A phenylalanine on one of the target's helices sits in the middle of this site, with all three CDRs of the starting nanobody around it. The target is a DauR-like helix-turn-helix domain protein from Dermacoccaceae. Every structure here is modelled, and every effect on binding comes from a computed score rather than an experiment.

Target: MSESSSRLEDALSELLERVGGVVVSDPQPDDVPITFDGSTIHVRVPAAEHDLSDGLSRLIQSVETELGAPLSSLPRAQKQHAVRLLEERGAFEMRRSAETVAEAMNLSRFTIYNYLNRMRESS

Starting nanobody: EVQLVESGGGLVQPGGSLRLSCTTSTSISSFEGMGWYRQAPGKQRELVASIAKTGMLDYADSMKGRFTISRDNARNTVFLEMNNLTTEDTAVYYCNAARLLRENVPDFYWGQGTQVTVSS

Modelled complex:
């Protein structure tokens, strides 16, 4: 591994981590070549169209880990708390998030909207 | 121009019952749901009961078994039957409804509130 390739990998490391990309040594046709200052690396990035809701799924999982149970199994008071955590973490800025969270909690969208409305009115 | 009009509040003795009504100027089927909230002096507004468009019911834990929400779609009315009332139930009761303006953006409508006072 040349010094220039290693510097390029280091410079990109935080970006690759955030997008789920990895540097590969055996390139495939769909891998992304990145060339800078005469050095080239190939990056494999998970298919973008796989999911615009991957961020939402990770947020849901993080709340489930923090609370120690699947959202559907939480007591009602903890379900309301989970909605607060999700709101604080930006979950409801994503498309279809109210439907997805309602399904994960076994609640109606109306209940989710009511929890959100209470939090947004006056906190 | 959605309007929600509450009625049925008043003064009642402990152990008594009241039936609140909330009539809307538009079809109930246009809402994601309707519900009842209450606010006692010095406390935050809290859910009492709600009924979603799908018919799914939600009650605050402290109201289970004493309060019943129901609806009459033909009359555009939602009811709250309150039984075995105590002084802790004294509050202003508000009807609410939500309609989507767009995805994840509900618009909420509130009634003016009706006072329920439980006192001997």
């Amino acid at each position: 591994m040349s010094e220039s390739s290693s510097r390029l990998e280091d410079a990109l490391s935080e970006l690759l981590e955030r997008v789920g990309g990895v540097v590969v040594s055996d390139p495939q046709p769909d891998d992304v070549p990145i060339t800078f200052d005469g050095s080239t690396i190939h990056v494999r990035v998970p298919a973008a169209e796989h999911d615009l809701s991957d961020g939402l799924s990770r947020l849901i999982q993080s709340v489930e880990t923090e609370l120690g149970a699947p959202l559907s199994s939480l007591p009602r008071a903890q379900k309301q708390h989970a909605v607060r955590l999700l709101e604080e973490r930006g979950a409801f800025e994503m498309r279809r998030s109210a439907e997805t969270v309602a399904e994960a909690m076994n609640l109606s969208r109306f209940t989710i909207y009511n929890y959100l409305n209470r939090m947004r009115e006056s906190s | 121009e959605v309007q929600l009009v509450e009625s049925g509040g008043g003064l009642v003795q402990p152990g008594g019952s009241l039936r609140l009504s909330c009539t809307t100027s538009t079809s109930i089927s246009s809402f994601e749901g309707m519900g009842w909230y209450r606010q006692a002096p010095g406390k935050q507004r809290e859910l009492v009961a709600s009924i979603a468009k799908t018919g799914m019911l939600d009650y605050a834990d402290s109201m289970k078994g004493r309060f019943t929400i129901s609806r009459d779609n033909a009359r555009n009315t939602v009811f709250l039957e309150m039984n075995n009332l105590t002084t802790e139930d004294t509050a202003v009761y508000y009807c609410n409804a939500a309609r989507l303006l767009r995805e994840n953006v509900p618009d909420f409508y509130w009634g003016q509130g009706t006072q329920v006072t439980v006192s001997s």

Numbering is sequential along each chain, not an antibody scheme. That phenylalanine is the target's Phe110, near its Arg109, Thr111, Tyr113, Asn114 and Tyr115. Each mutant is compared with the baseline, the best design so far. Mutations are always in the binder.

We start with glutamate 32 to tryptophan in CDR1. Glu32 forms a salt bridge with the target's Arg109 and rests against its Phe110. The mutant scores below the baseline and has no reliable predicted pose. Losing the charge pair or adding a bulky ring could be responsible.

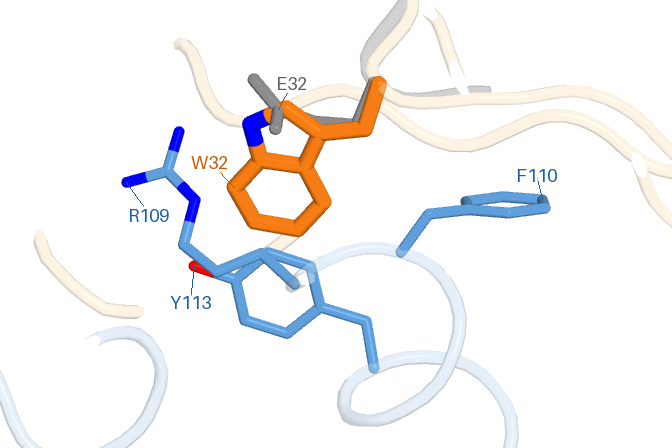
Glutamate 32 to tryptophan, overlaid on the baseline pose, with the old side chain gray, the new one orange, and target Arg109, Phe110 and Tyr113 blue. In every panel, a dashed line is a polar contact in that particular model; the discussion ignores those that don't recur across predictions.

Asparagine 96 to histidine changes a CDR3 residue that hydrogen bonds to the target's Asn114. This scores above the baseline and is carried forward. His96 keeps the bond and also reaches target Phe110, while binder Asp58 settles against target Thr111. The imidazole probably helps by combining a polar edge with a flat packing face.

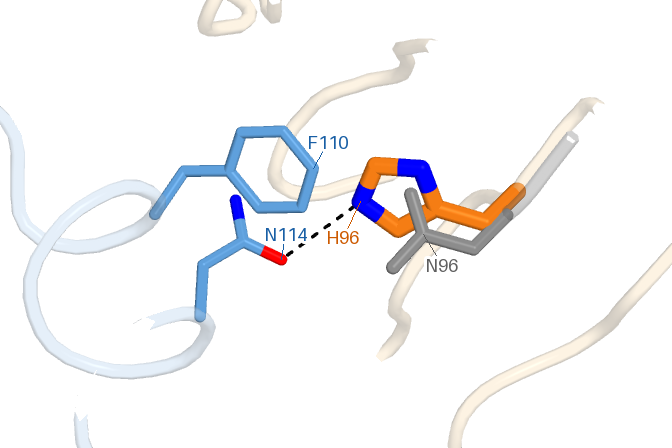
Asparagine 96 to histidine, with target Phe110 and Asn114.

The next mutant pairs methionine 56 to arginine with histidine 96 to asparagine. Met56 lies against the target's Leu107 and Ser108, and His96 touches its Phe110 and Asn114. Together they score below the baseline. Arg56 adds hydrogen bonds to target Asn106, but position 96 loses Phe110, and binder Asp58 gives up its salt bridge with target Arg76 while gaining hydrogen bonds elsewhere. Since this undoes a helpful mutation, we can't pin the drop on arginine.

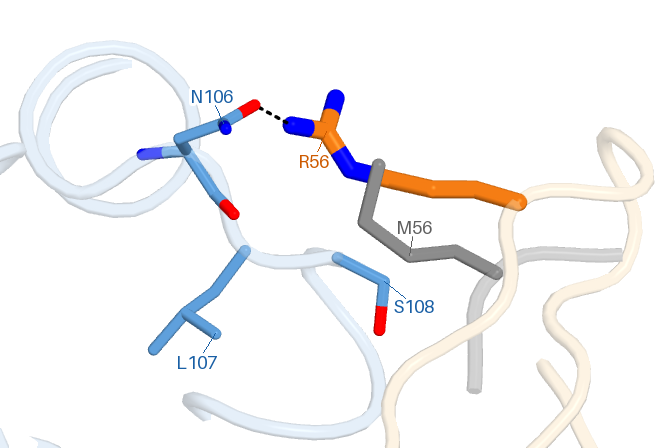
Methionine 56 to arginine, with target Asn106, Leu107 and Ser108.

Tyrosine 59 to isoleucine comes with glutamate 103 to aspartate. Tyr59 hydrogen bonds through its backbone to the target's Arg76. Glu103 lies against the target's Arg95 and Arg96, bonding to the latter's backbone. The pair scores above the baseline, and both mutations stay. Ile59 only grazes Arg76, Asp103 keeps the glutamate's contacts, and binder Asp58 gains packing against target Tyr115. Neighbors may be seating better, though this mutant alone can't say which mutation matters.

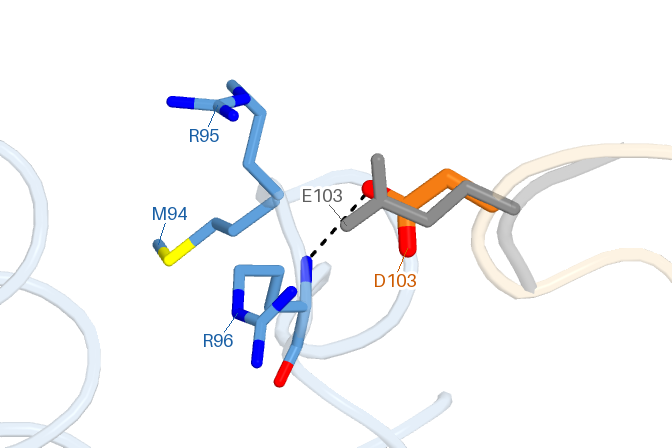
Glutamate 103 to aspartate, with target Met94, Arg95 and Arg96.

Isoleucine 51 to leucine alters a CDR2 residue that hardly reaches the target's Phe110. The result is below the baseline. Leu51 is just as remote, but binder Asp61 loses target Arg76, and binder Asn104 loses its bond to the backbone of target Phe92. The effect is presumably indirect.

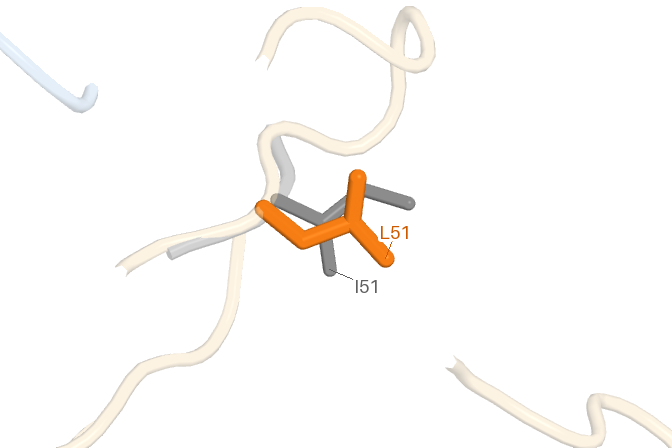
Isoleucine 51 to leucine, with no target residue near enough to show.

Now take isoleucine 59 to leucine plus asparagine 104 to leucine. Ile59 brushes the target's Arg76, while Asn104 hydrogen bonds to the target backbone at Phe92, Met94, Ser97 and Ala98, and to the Ser97 side chain. This mutant scores below the baseline. Leu59 still only brushes Arg76, and Leu104 keeps just a slight touch on target Arg96. Losing the amide's bonds is the likelier cause, although the mutations aren't separated.

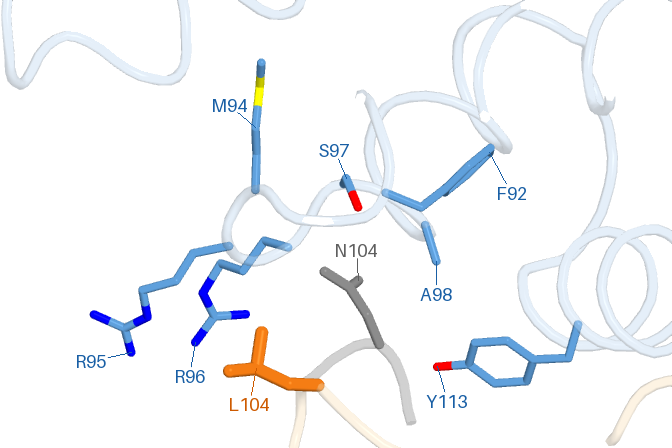
Asparagine 104 to leucine, with target Phe92, Met94, Arg95, Arg96, Ser97, Ala98 and Tyr113.

Aspartate 103 to glutamate restores the longer acid where Asp103 meets the target's Arg95 and Arg96. It scores about level with the baseline, so aspartate stays. Glu103 adds a salt bridge to Arg95, while binder Asn104 loses its bond to the backbone of target Ser97. Either acid seems acceptable, which points to Ile59 as the source of the earlier paired gain.

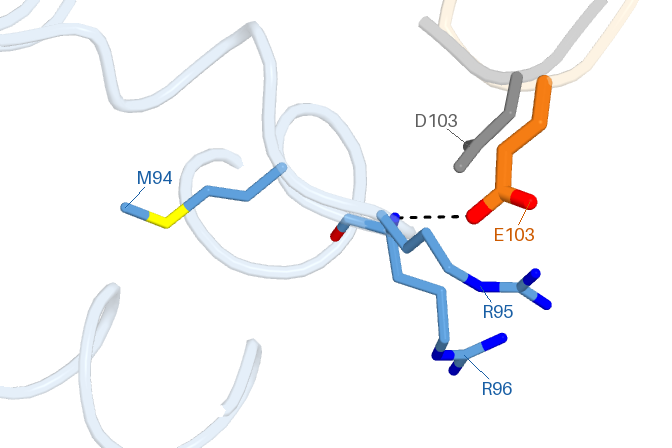
Aspartate 103 to glutamate, with target Met94, Arg95 and Arg96.

Aspartate 58 to glutamate makes the same extension in CDR2. Asp58 forms a salt bridge with the target's Arg76, packs against its Thr111 and Tyr115, and hydrogen bonds to that tyrosine. The score falls far below the baseline. Glu58 keeps the salt bridge and bonds to Thr111 but loses Tyr115, and binder Tyr37 and Leu47 both lose contacts with target Asn114. The extra methylene probably pushes this patch out of register.

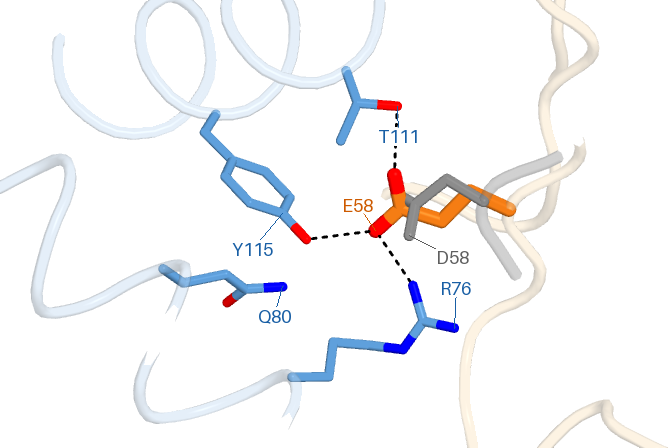
Aspartate 58 to glutamate, with target Arg76, Gln80, Thr111 and Tyr115.

Isoleucine 51 to tryptophan revisits the residue that just skims the target's Phe110. This one scores far below the baseline. Trp51 gains no real contact, and again binder Tyr37 and Leu47 lose their hold on target Asn114. With leucine also scoring lower, Ile51 may be supporting the nanobody's own shape.

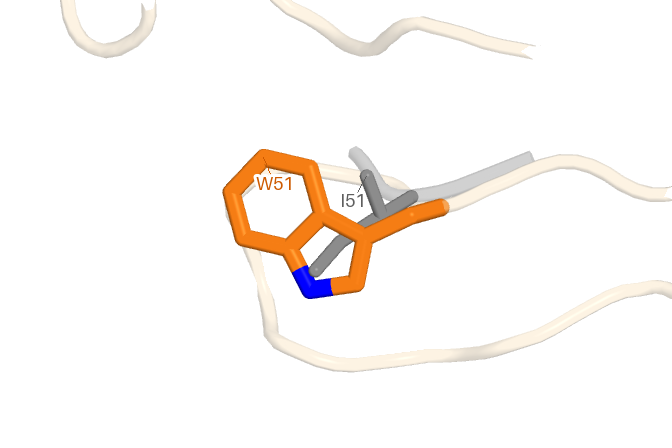
Isoleucine 51 to tryptophan, with no target residue within drawing range.

Serine 50 to threonine adds a methyl group to a residue lying against the target's Phe110. The score is essentially unchanged, and the baseline keeps serine. Thr50 still packs only on Phe110. Elsewhere, binder Tyr37 bonds to target Asn117 and binder Phe108 touches target Asn114, with no evident benefit.

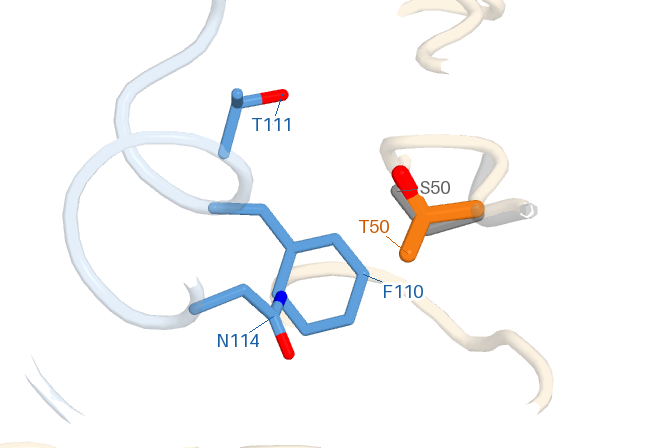
Serine 50 to threonine, with target Phe110, Thr111 and Asn114.

Histidine 96 to tyrosine replaces the ring that packs against the target's Phe110 and Asn114 and bonds to the latter. It comes in below the baseline. Tyr96 keeps those contacts, but binder Tyr37 and Leu47 lose theirs with Asn114. The larger ring may crowd its neighbors.

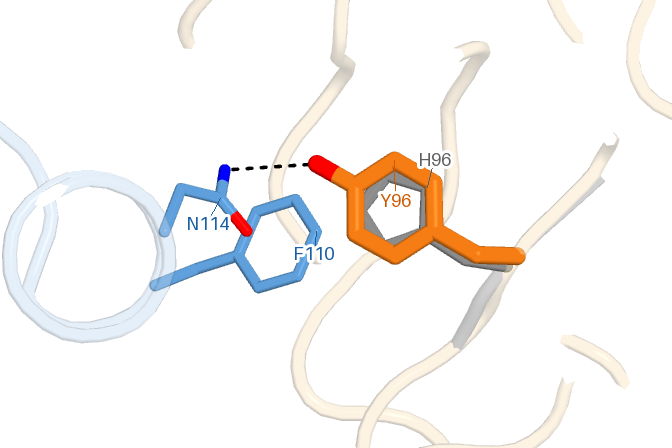
Histidine 96 to tyrosine, with target Phe110 and Asn114.

Proline 106 to leucine is combined with phenylalanine 108 to asparagine. Both original residues lie against the target's Tyr113, and Phe108 also contacts its Asn117. The mutant scores below the baseline. Leu106 still meets Tyr113, but Asn108 leaves it and scarcely reaches Asn117, and binder His96 loses its bond to target Asn114. Lost aromatic packing or a looser loop could each explain this.

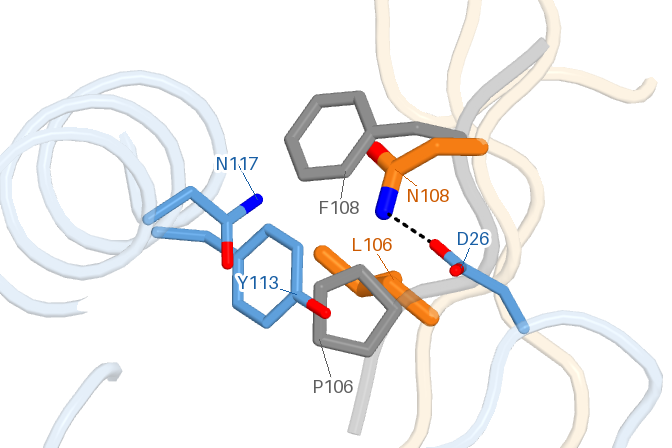
Proline 106 to leucine and phenylalanine 108 to asparagine, with the old binder overlaid on the new pose and target Asp26, Tyr113 and Asn117 shown.

Serine 50 to leucine puts a larger, nonpolar side chain where serine touches the target's Phe110. It scores above the baseline and replaces it. Leu50 spans target Phe110, Thr111 and Asn114, while binder Ala52 gains Phe110 and binder Tyr37 gains target Arg118. Binder Leu47 and Asp103 shed some contacts. Leucine probably fills space that serine and threonine are too short to reach.

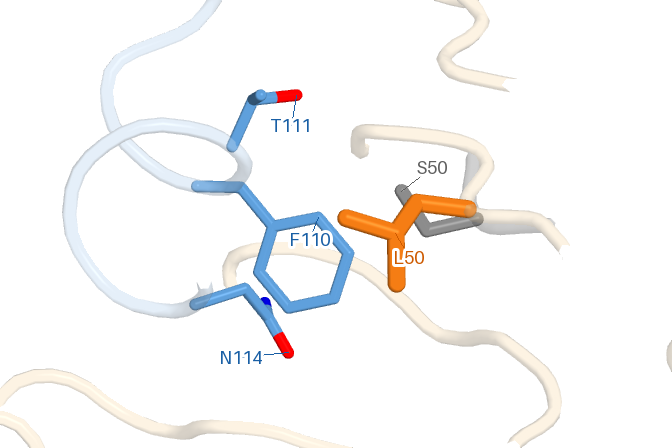
Serine 50 to leucine, with target Phe110, Thr111 and Asn114.

Glycine 33 to serine is tested with isoleucine 59 to valine. Gly33 makes only glancing contact with the target's Phe110, and Ile59 now bonds through its backbone to the target's Arg76. The pair scores far below the baseline, and the model can't place it with confidence. There may be no room for a side chain at 33, but valine could also be responsible.

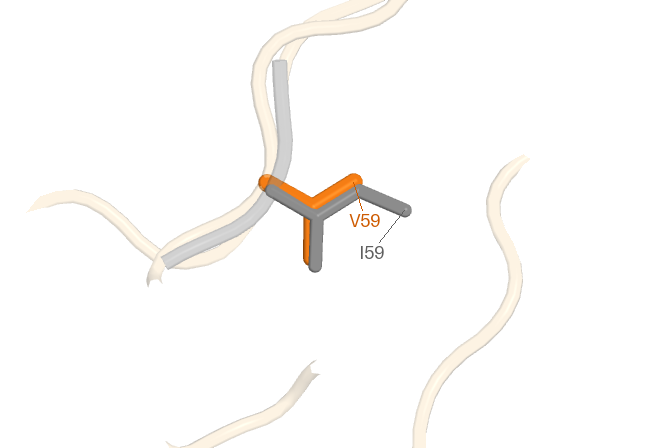
Isoleucine 59 to valine, overlaid on the baseline pose, with no target residue close enough to draw.

Aspartate 58 to serine shortens and neutralizes the residue that meets the target's Arg76, Thr111 and Tyr115. It lands far below the baseline, with no dependable pose. Taken with the glutamate mutant, this suggests that both charge and length matter here.

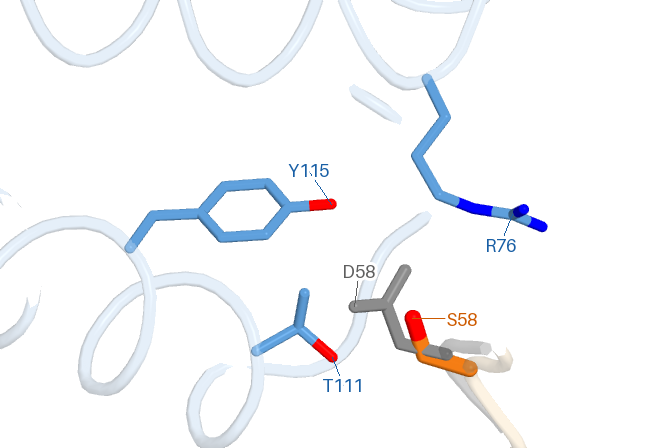
Aspartate 58 to serine, with target Arg76, Thr111 and Tyr115.

The best design overall carries serine 50 to leucine, tyrosine 59 to isoleucine, asparagine 96 to histidine and glutamate 103 to aspartate. It scores far above the starting nanobody, and its interface is confidently predicted.

Final nanobody: EVQLVESGGGLVQPGGSLRLSCTTSTSISSFEGMGWYRQAPGKQRELVALIAKTGMLDIADSMKGRFTISRDNARNTVFLEMNNLTTEDTAVYYCHAARLLRDNVPDFYWGQGTQVTVSS

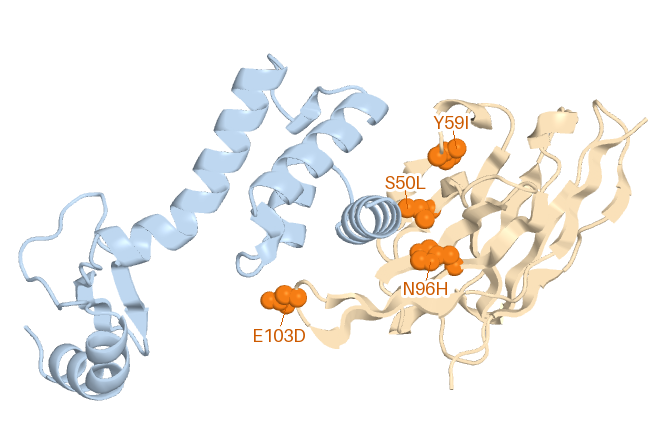
The final complex, with the target pale blue, the binder pale orange, and side chains that differ from the start as orange spheres.

So what does this target want? The predictions favor close packing around its Phe110 and Asn114, using a medium aliphatic side chain at binder position 50 and a compact, hydrogen-bonding ring at 96. They favor acids facing its arginines: specifically aspartate at 58 for Arg76, glutamate at 32 for Arg109, and either acid at 103 near Arg95 and Arg96. Isoleucine is preferred at 51 and probably at 59, despite little direct side-chain contact.

On the weaker evidence of paired mutations, keep binder Gly33 and Asn104, along with Pro106 and Phe108 against target Tyr113. The predictions argue against tryptophan at 32 or 51, tyrosine at 96, and lengthening or neutralizing Asp58.